Client: The target is a Nudix hydrolase domain-containing protein from Bacillales: MMIDDMEIHYNQCPESYQYVLVVLYYKDQFVFVKNKKRKWEFTGGKKEDGETILEVAKREAWEEAGAVIENIQVVGYYTLTNHENVIISAAEVLYFEDIPAFSETTEVRLSTTLPSEEELSFTDGIYKSIFSHIKEHGYES

The starting minibinder is: VTEREKERLARALVREARRTLDEIEDVNAAVYRRLEEEAPDSPAAREMAEIGKLLRELVWKLRRLQ

Predicted complex (target, then binder):
């Protein structure tokens, strides 16, 4: 099956996945991180051997944003053109601590809106689709 | 039992230890949330946050071994 980068499979989990995207929110704001080699993005990263989805989300949130999180929920997934699957998750930030010194994150931003397309690391429309879905269906009441 | 098999067993045991610490860290976070709701900025809440930081650092260290 050909799945383009605009097709998101909500409320579904794939047989396998390689990445977890973690949409963090704190007091009605979304968390974005600036990567030293890229631009602004949601937190997330590659699954490591033996990790569950929740373990990846927890690790990446802390490594990239210094975020201690709870209420981790799988929103859905999308498939890259190379057939790798990206889990979309959302989580509430309980509090922030200092970003670990080994992190590639240079800055953390809280915002009620997406960064402009020029500021985003990824411009394929996926972030806008995810953002719209979460605003329409919520991740919590 | 080969050396490769011993190494695989050791990594699996480290992974189990890491998951146990992750579970303790989850409990720590839940307690912190309750303390902040009922007694924000209390000494107990501050101590639980410090304990959480140590747990997350330990989890990170164990993850490098598994």
């Amino acid at each position: 099956m050909m799945i383009d980068d605009m097709e998101i499979h909500y409320n579904q989990c794939p047989e396998s996945y390689q990445y977890v995207l973690v949409v963090l929110y704190y007091k009605d704001q979304f968390v974005f991180v600036k990567n030293k080699k890229r631009k602004w993005e949601f937190t997330g990263g590659k699954k490591e051997d033996g990790e569950t989805i929740l373990e990846v989300a927890k690790r990446e949130a802390w490594e990239e944003a210094g975020a201690v999180i709870e209420n981790i929920q799988v929103v859905g997934y999308y498939t890259l053109t190379n057939h790798e699957n990206v889990i979309i998750s959302a989580a509430e930030v309980l509090y922030f601590e200092d970003i670990p010194a080994f992190s590639e994150t240079t800055e953390v931003r809280l915002s009620t809106t997406l960064p402009s397309e020029e500021e985003l690391s990824f411009t394929d429309g996926i972030y806008k689709s995810i953002f719209s879905h979460i605003k329409e269906h919520g991740y919590e009441s | 039992v080969t050396e490769r098999e011993k190494e695989r067993l050791a990594r699996a045991l480290v992974r189990e230890a890491r998951r146990t610490l992750d579970e303790i860290e989850d409990v720590n976070a839940a307690v912190y949330r309750r303390l902040e709701e009922e007694a924000p900025d209390s000494p107990a809440a501050r101590e639980m946050a410090e304990i959480g930081k140590l747990l997350r650092e330990l989890v990170w260290k164990l993850r490098r071994l598994q």

Consultant: Every structure and outcome here is computed rather than measured.

Client: The first trial is R33P, in the binder's first helix. R33 lies against target E70 and L94 and forms salt bridges with E70 and E92.

Consultant: It ranks far worse, and the binder cannot be placed reliably. Proline removes the positive charge and tends to disrupt helices, so either effect could be responsible.

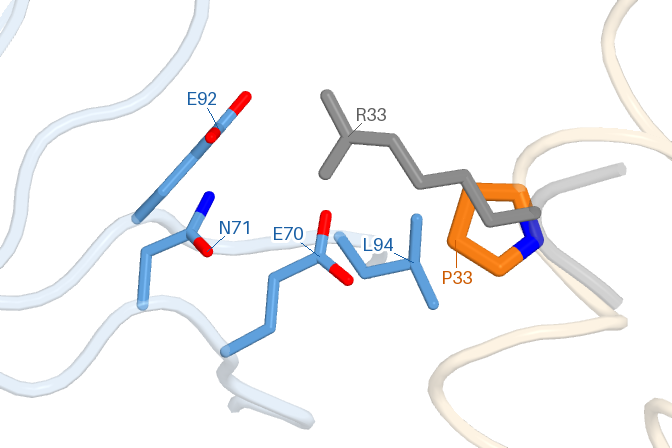
R33P, overlaid on the earlier pose, near target E70, E92 and L94, with the old side chain gray, the new one orange and target residues blue. Only one of the repeated predictions is pictured each time, with dashes for its possible hydrogen bonds; only those that persist from model to model count as bonds in the text.

Client: What about Y32M/K53Q? Binder Y32 rests on target L94 and Y95, and K53, in the second helix, rests on target E97.

Consultant: The pair comes out behind in the prediction, with no dependable pose. Losing a broad aromatic ring or a positive charge beside an acid could each explain it.

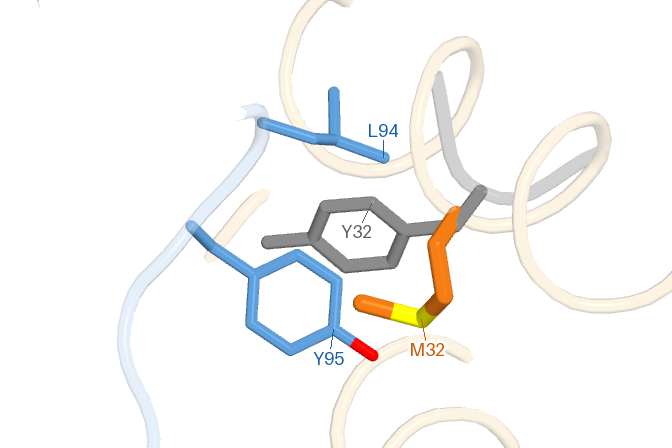
Y32M beside target L94 and Y95.

Client: And D22L/D26G/R33L? Both aspartates form salt bridges with target K58. D22 also has a backbone hydrogen bond with K58 and sits near target E55, while R33 pairs with target E70 and E92.

Consultant: This is predicted to bind far more weakly, and its placement is uncertain. Charge pairing disappears at all these positions, and glycine may loosen the helix, but the changes cannot be judged separately.

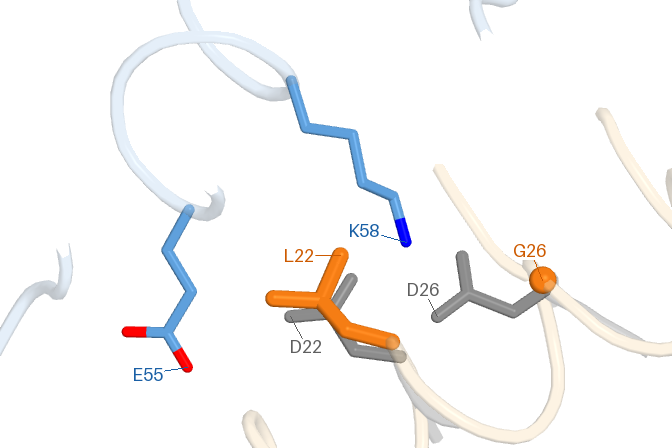
D22L/D26G, overlaid on the earlier pose, near target E55 and K58.

Client: What does A29V do? This first-helix alanine only grazes target L94.

Consultant: It ranks better and becomes the running best. Valine reaches V68 on a target strand, probably filling space that alanine leaves empty. That apparently outweighs losing binder D22's backbone hydrogen bond and R33's packing against target E70.

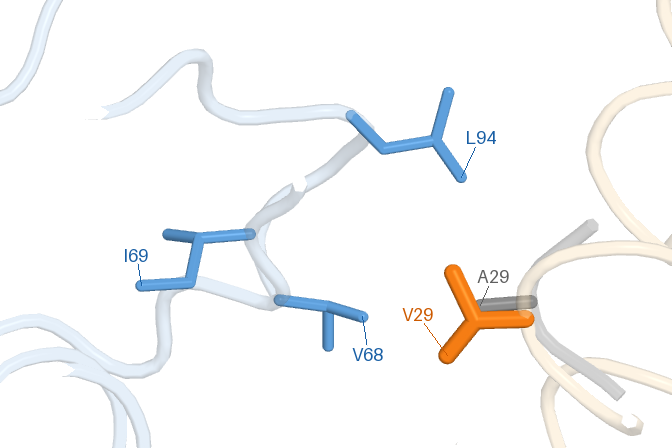
A29V among target V68, I69 and L94.

Client: Next is D26Y/R56K. Binder D26 pairs with target K58. R56 lies against target W62 and V68, hydrogen bonds to Y95 and forms a salt bridge with E97.

Consultant: It ranks far lower, and no reliable pose emerges. Lysine keeps the charge but lacks arginine's flat, hydrogen-bonding tip, which may matter among those partners. Tyrosine's bulk and lack of charge could also be at fault.

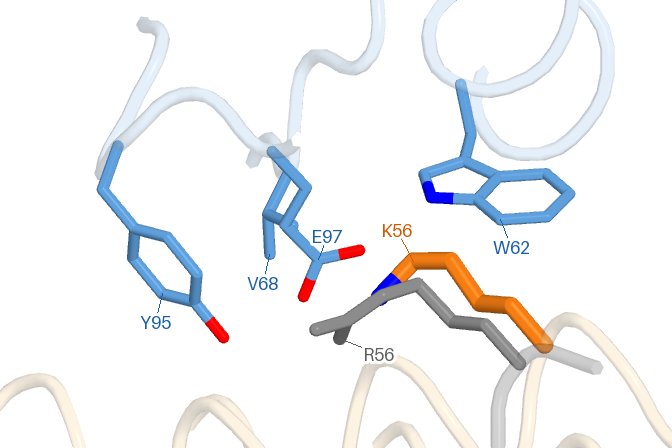
R56K among target W62, V68, Y95 and E97.

Client: How does D22S fare alone? The aspartate pairs with target K58 but is close to the similarly charged E55.

Consultant: It ranks about the same and is not kept. Serine hydrogen bonds to K58, and the backbone bond returns. Relief from repulsion by E55 plausibly offsets the lost salt bridge.

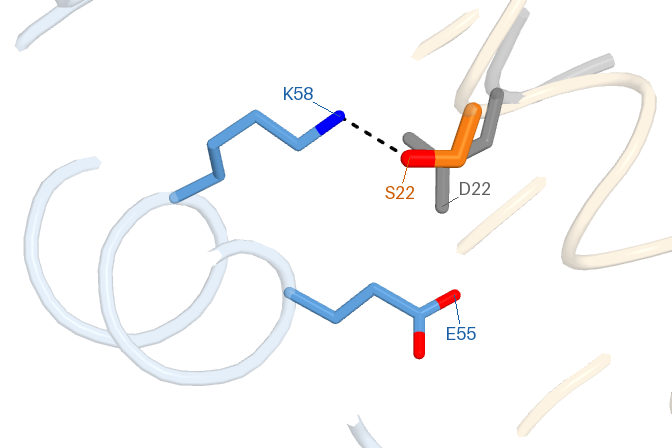
D22S beside target E55 and K58.

Client: What about K6Y/D26E/R63L? Binder K6 has no lasting target contact, and D26 pairs with target K58. R63, late in the second helix, pairs with target E51 and leans on the positively charged R59.

Consultant: The prediction comes out level, so the running best stays. Y6 remains out of contact, E26 only brushes K58, and L63 lies against target E48, E51 and R59. Binder R18, W60 and Q66 gain hydrogen bonds. These gains, with less repulsion from R59, may balance the lost salt bridges.

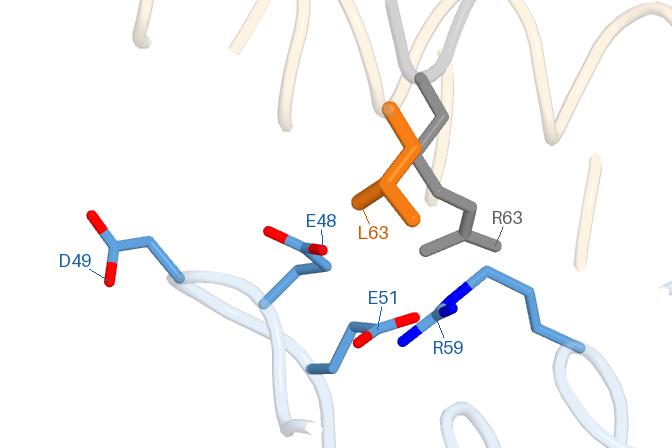
R63L near target E48, E51 and R59.

Client: And R18K/R63I? Binder R18, in the first helix, forms a salt bridge with target E55, while R63 pairs with target E51 beside R59.

Consultant: Together they are expected to hurt. K18 pairs with both E51 and E55, and I63 rests on target E48 and R59. The contacts give no clear explanation, though isoleucine's branching suits helices less well than arginine or leucine does.

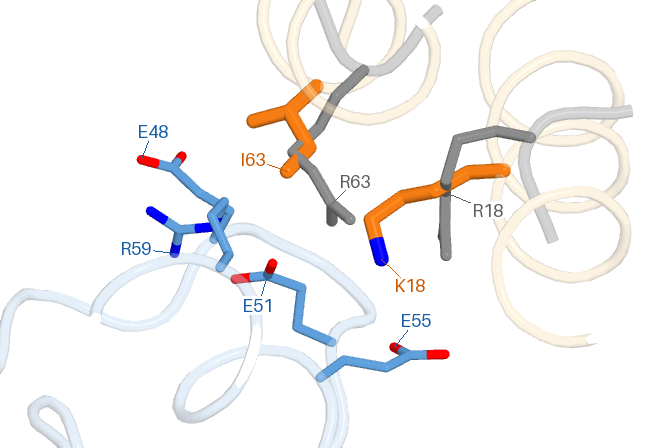
R18K/R63I among target E48, E51, E55 and R59.

Client: What happens with V29I? The valine sits against target V68.

Consultant: It ranks far worse. Isoleucine still meets V68, but binder D22 loses its salt bridge with target K58. My inference is that the space fits valine closely, and an extra carbon nudges the helix out of position.

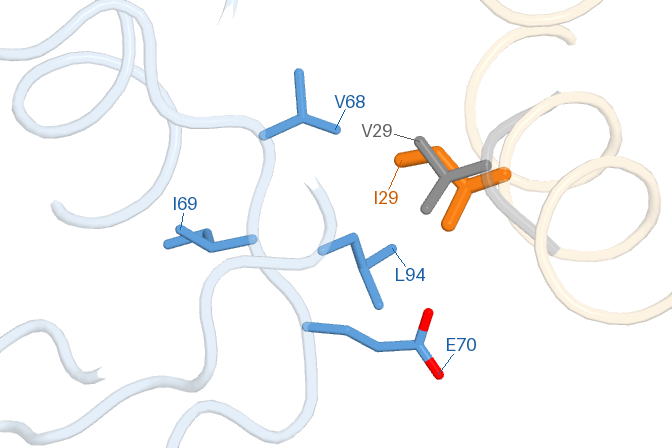
V29I among target V68, I69, E70 and L94.

Client: Next is D26P/R56E/E57D. Binder D26 pairs with target K58, R56 engages target W62, V68, Y95 and E97, and E57 also touches W62.

Consultant: The variant comes out far behind, without a trustworthy pose. Proline may kink the first helix, and glutamate at 56 would face the acidic E97. The shorter side chain at 57 cannot be assessed on its own.

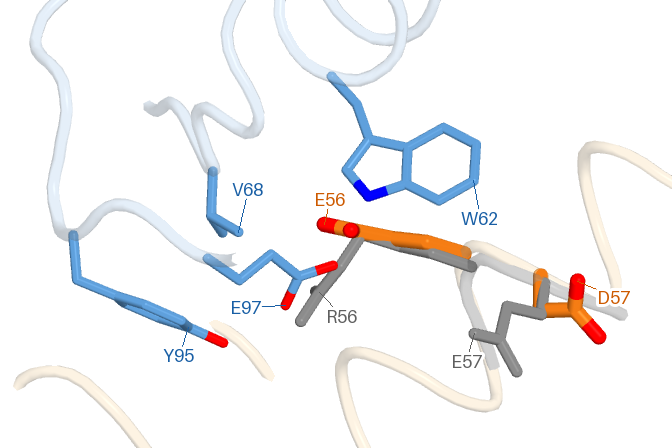
R56E/E57D, overlaid on the earlier pose, near target W62, V68, Y95 and E97.

Client: What about D26N/Y32F/A49Y? Binder D26 pairs with target K58, Y32 covers target L94 and Y95, and A49, in the second helix, touches Y95.

Consultant: It is predicted to bind more weakly. Y49 reaches Y95 and E97 and hydrogen bonds to the backbone of target F96. However, F32 keeps only Y95, N26 hardly meets K58, and binder D22 loses its salt bridge there. Those losses may outweigh the new contacts.

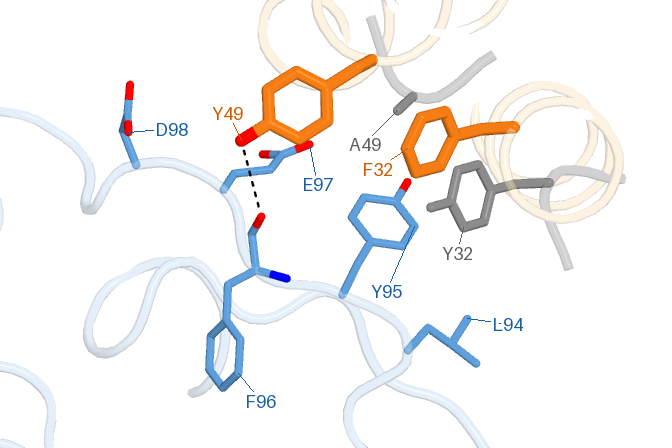
Y32F/A49Y near target L94, Y95, F96 and E97.

Client: And T2S/R19H/D22S? Binder T2, in a loop, has no lasting target contact. R19 hydrogen bonds to the backbone of target G50 and pairs with E55, and D22 sits near E55 while pairing with target K58.

Consultant: This ranks higher, and all three changes enter the running best. H19 keeps the G50 bond and both touches and hydrogen bonds to E55. S22 rests on E55 and bonds to K58, while S2 stays out of contact. Binder R18 gains a salt bridge with target E51, and binder R63 switches from E51 to target E63. Since D22S alone was neutral, histidine or its pairing with serine may fit E55 better, but neither is isolated.

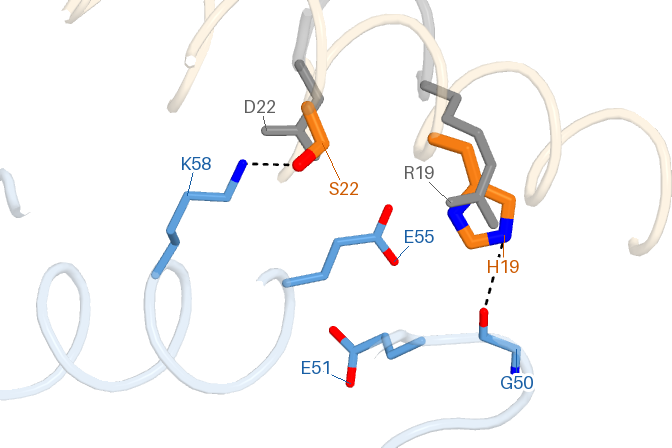
R19H/D22S among target G50, E51, E55 and K58.

Client: How about R33K/E57F? Binder R33 lies by target L94 and pairs with E70 and E92, and E57 touches target W62.

Consultant: It ranks far lower. K33 keeps E70 and L94 but misses E92, and F57 still meets W62. Farther away, binder R18 loses target E51 and H19 loses its G50 bond. Shorter reach at 33 or added bulk at 57 may shift the whole binder.

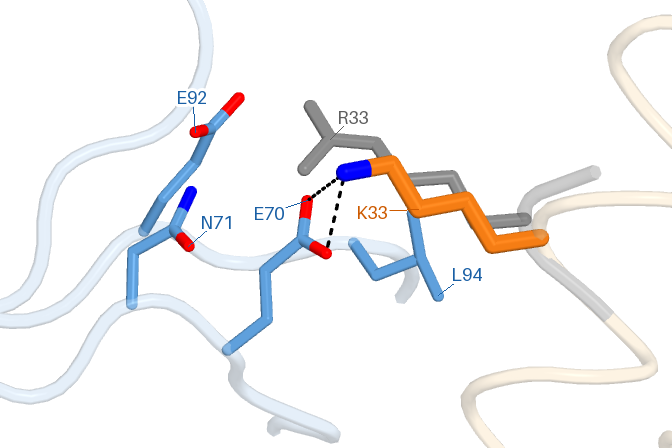
R33K near target E70, E92 and L94.

Client: What about K6V/E47R? Neither binder residue, one in each helix, has a lasting target contact.

Consultant: The pair is predicted to bind more tightly and joins the running best. Neither new residue settles against the target, and binder W60 loses its contact with target W62, so the contacts do not explain the gain. An effect on the binder's own fold is possible.

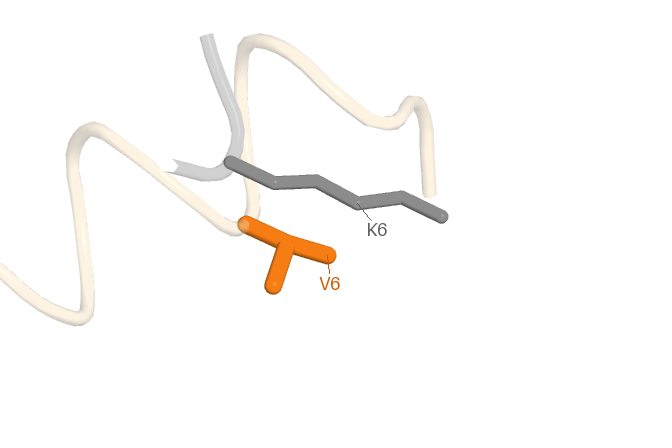
K6V, with no target residue close enough to be drawn.

Client: Next is H19R/R63Y. Binder H19 hydrogen bonds to target G50 and E55. R63 now pairs with target E48 and E63, beside R59.

Consultant: It ranks worse. R19 keeps the G50 bond and pairs with E55, while Y63 lies against E48, E51 and R59 and hydrogen bonds to E51. Binder E25 and R33 gain salt bridges, but R18 loses its own with E48 and E51. Weaker charge pairing around that acidic loop may be the cost.

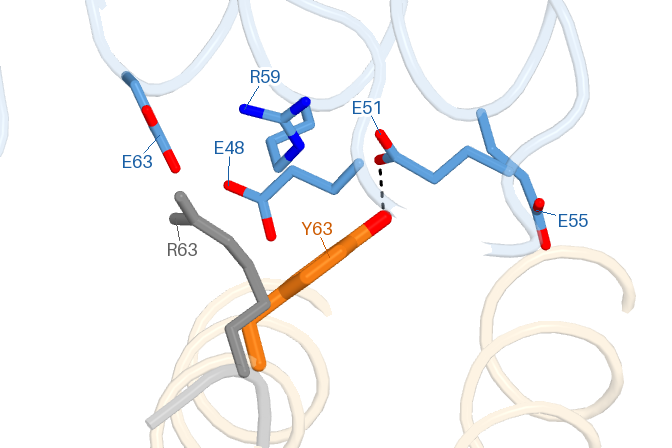
R63Y among target E48, E51, E55, R59 and E63.

Client: And H19R/K53L/R63Y? Binder H19 and R63 start with those same partners, and K53 rests on target E97.

Consultant: This comes out far behind in the prediction. L53 still touches E97, R19 only skims E55, Y63 bonds to E51, and R18 again loses its salt bridges. Only K53L separates this from the previous trial, suggesting that a greasy side chain suits the acidic E97 less well than lysine.

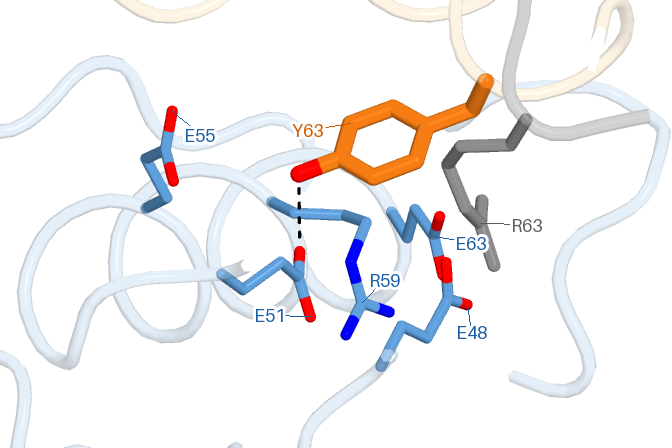
R63Y near target E48, E51, E55, R59 and E63.

Client: What does E36K/W60R do? Binder E36 has no lasting target contact, and W60, in the second helix, rests on target F102.

Consultant: It is expected to hurt. K36 hydrogen bonds to the backbone of target L94 and R60 still meets F102, but binder R18 loses its salt bridges. Arginine may be a poorer partner for F102 than tryptophan, though E36K could contribute.

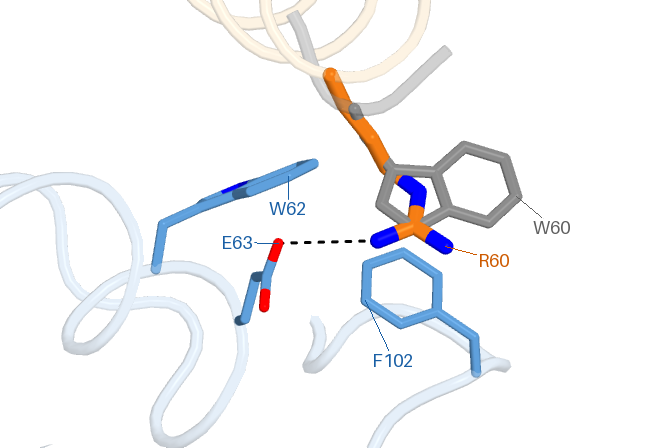
W60R near target W62, E63 and F102.

Client: And R18I? This binder arginine pairs with target E48 and E51, close to the positively charged R59.

Consultant: It ranks lower. Isoleucine makes no lasting target contact. Binder R63 picks up E51 but loses target E63, and W60 regains target W62. Attraction to the acidic loop seems to be worth more than relief from repulsion by R59.

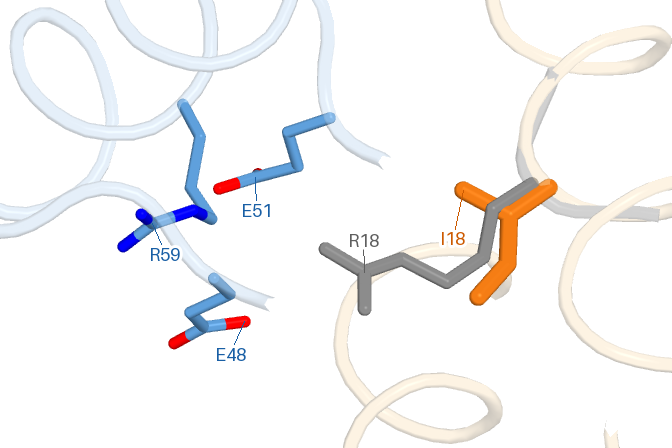
R18I near target E48, E51 and R59.

Client: Which design is best overall?

Consultant: The one carrying T2S/K6V/R19H/D22S/A29V/E47R. It ranks far better than the start, and its interface is predicted with confidence: VSEREVERLARALVREARHTLSEIEDVNVAVYRRLEEEAPDSPAARRMAEIGKLLRELVWKLRRLQ

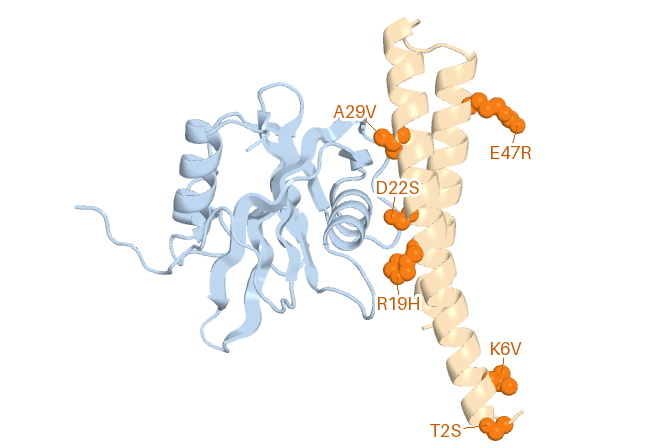
The whole final complex, with the target pale blue, the binder pale orange and side chains that differ from the start as orange spheres.

Client: So what does this target want from a binder?

Consultant: The predictions favor long, positive side chains facing its acids: binder R18 at target E48 and E51, R33 at E70, and K53 and R56 at E97, with R56 also lying against W62 and V68. Binder R63 pairs with target E48 and E63, although leucine was tolerated there in one combination.

Around target G50, E55 and K58, they favor compact hydrogen-bonding residues, H19 and S22, with the acidic D26 pairing with K58. Hydrophobic patches suit aromatics, Y32 on target L94 and Y95 and W60 on F102. At binder position 29, valine is favored over both alanine and isoleucine.

They argue against proline in the first helix, excess bulk at 29 and hydrophobic replacements at 18 or 53. Even lysine at 33 or 56 looks risky, though that evidence, like that for several favored residues, comes only from combined changes.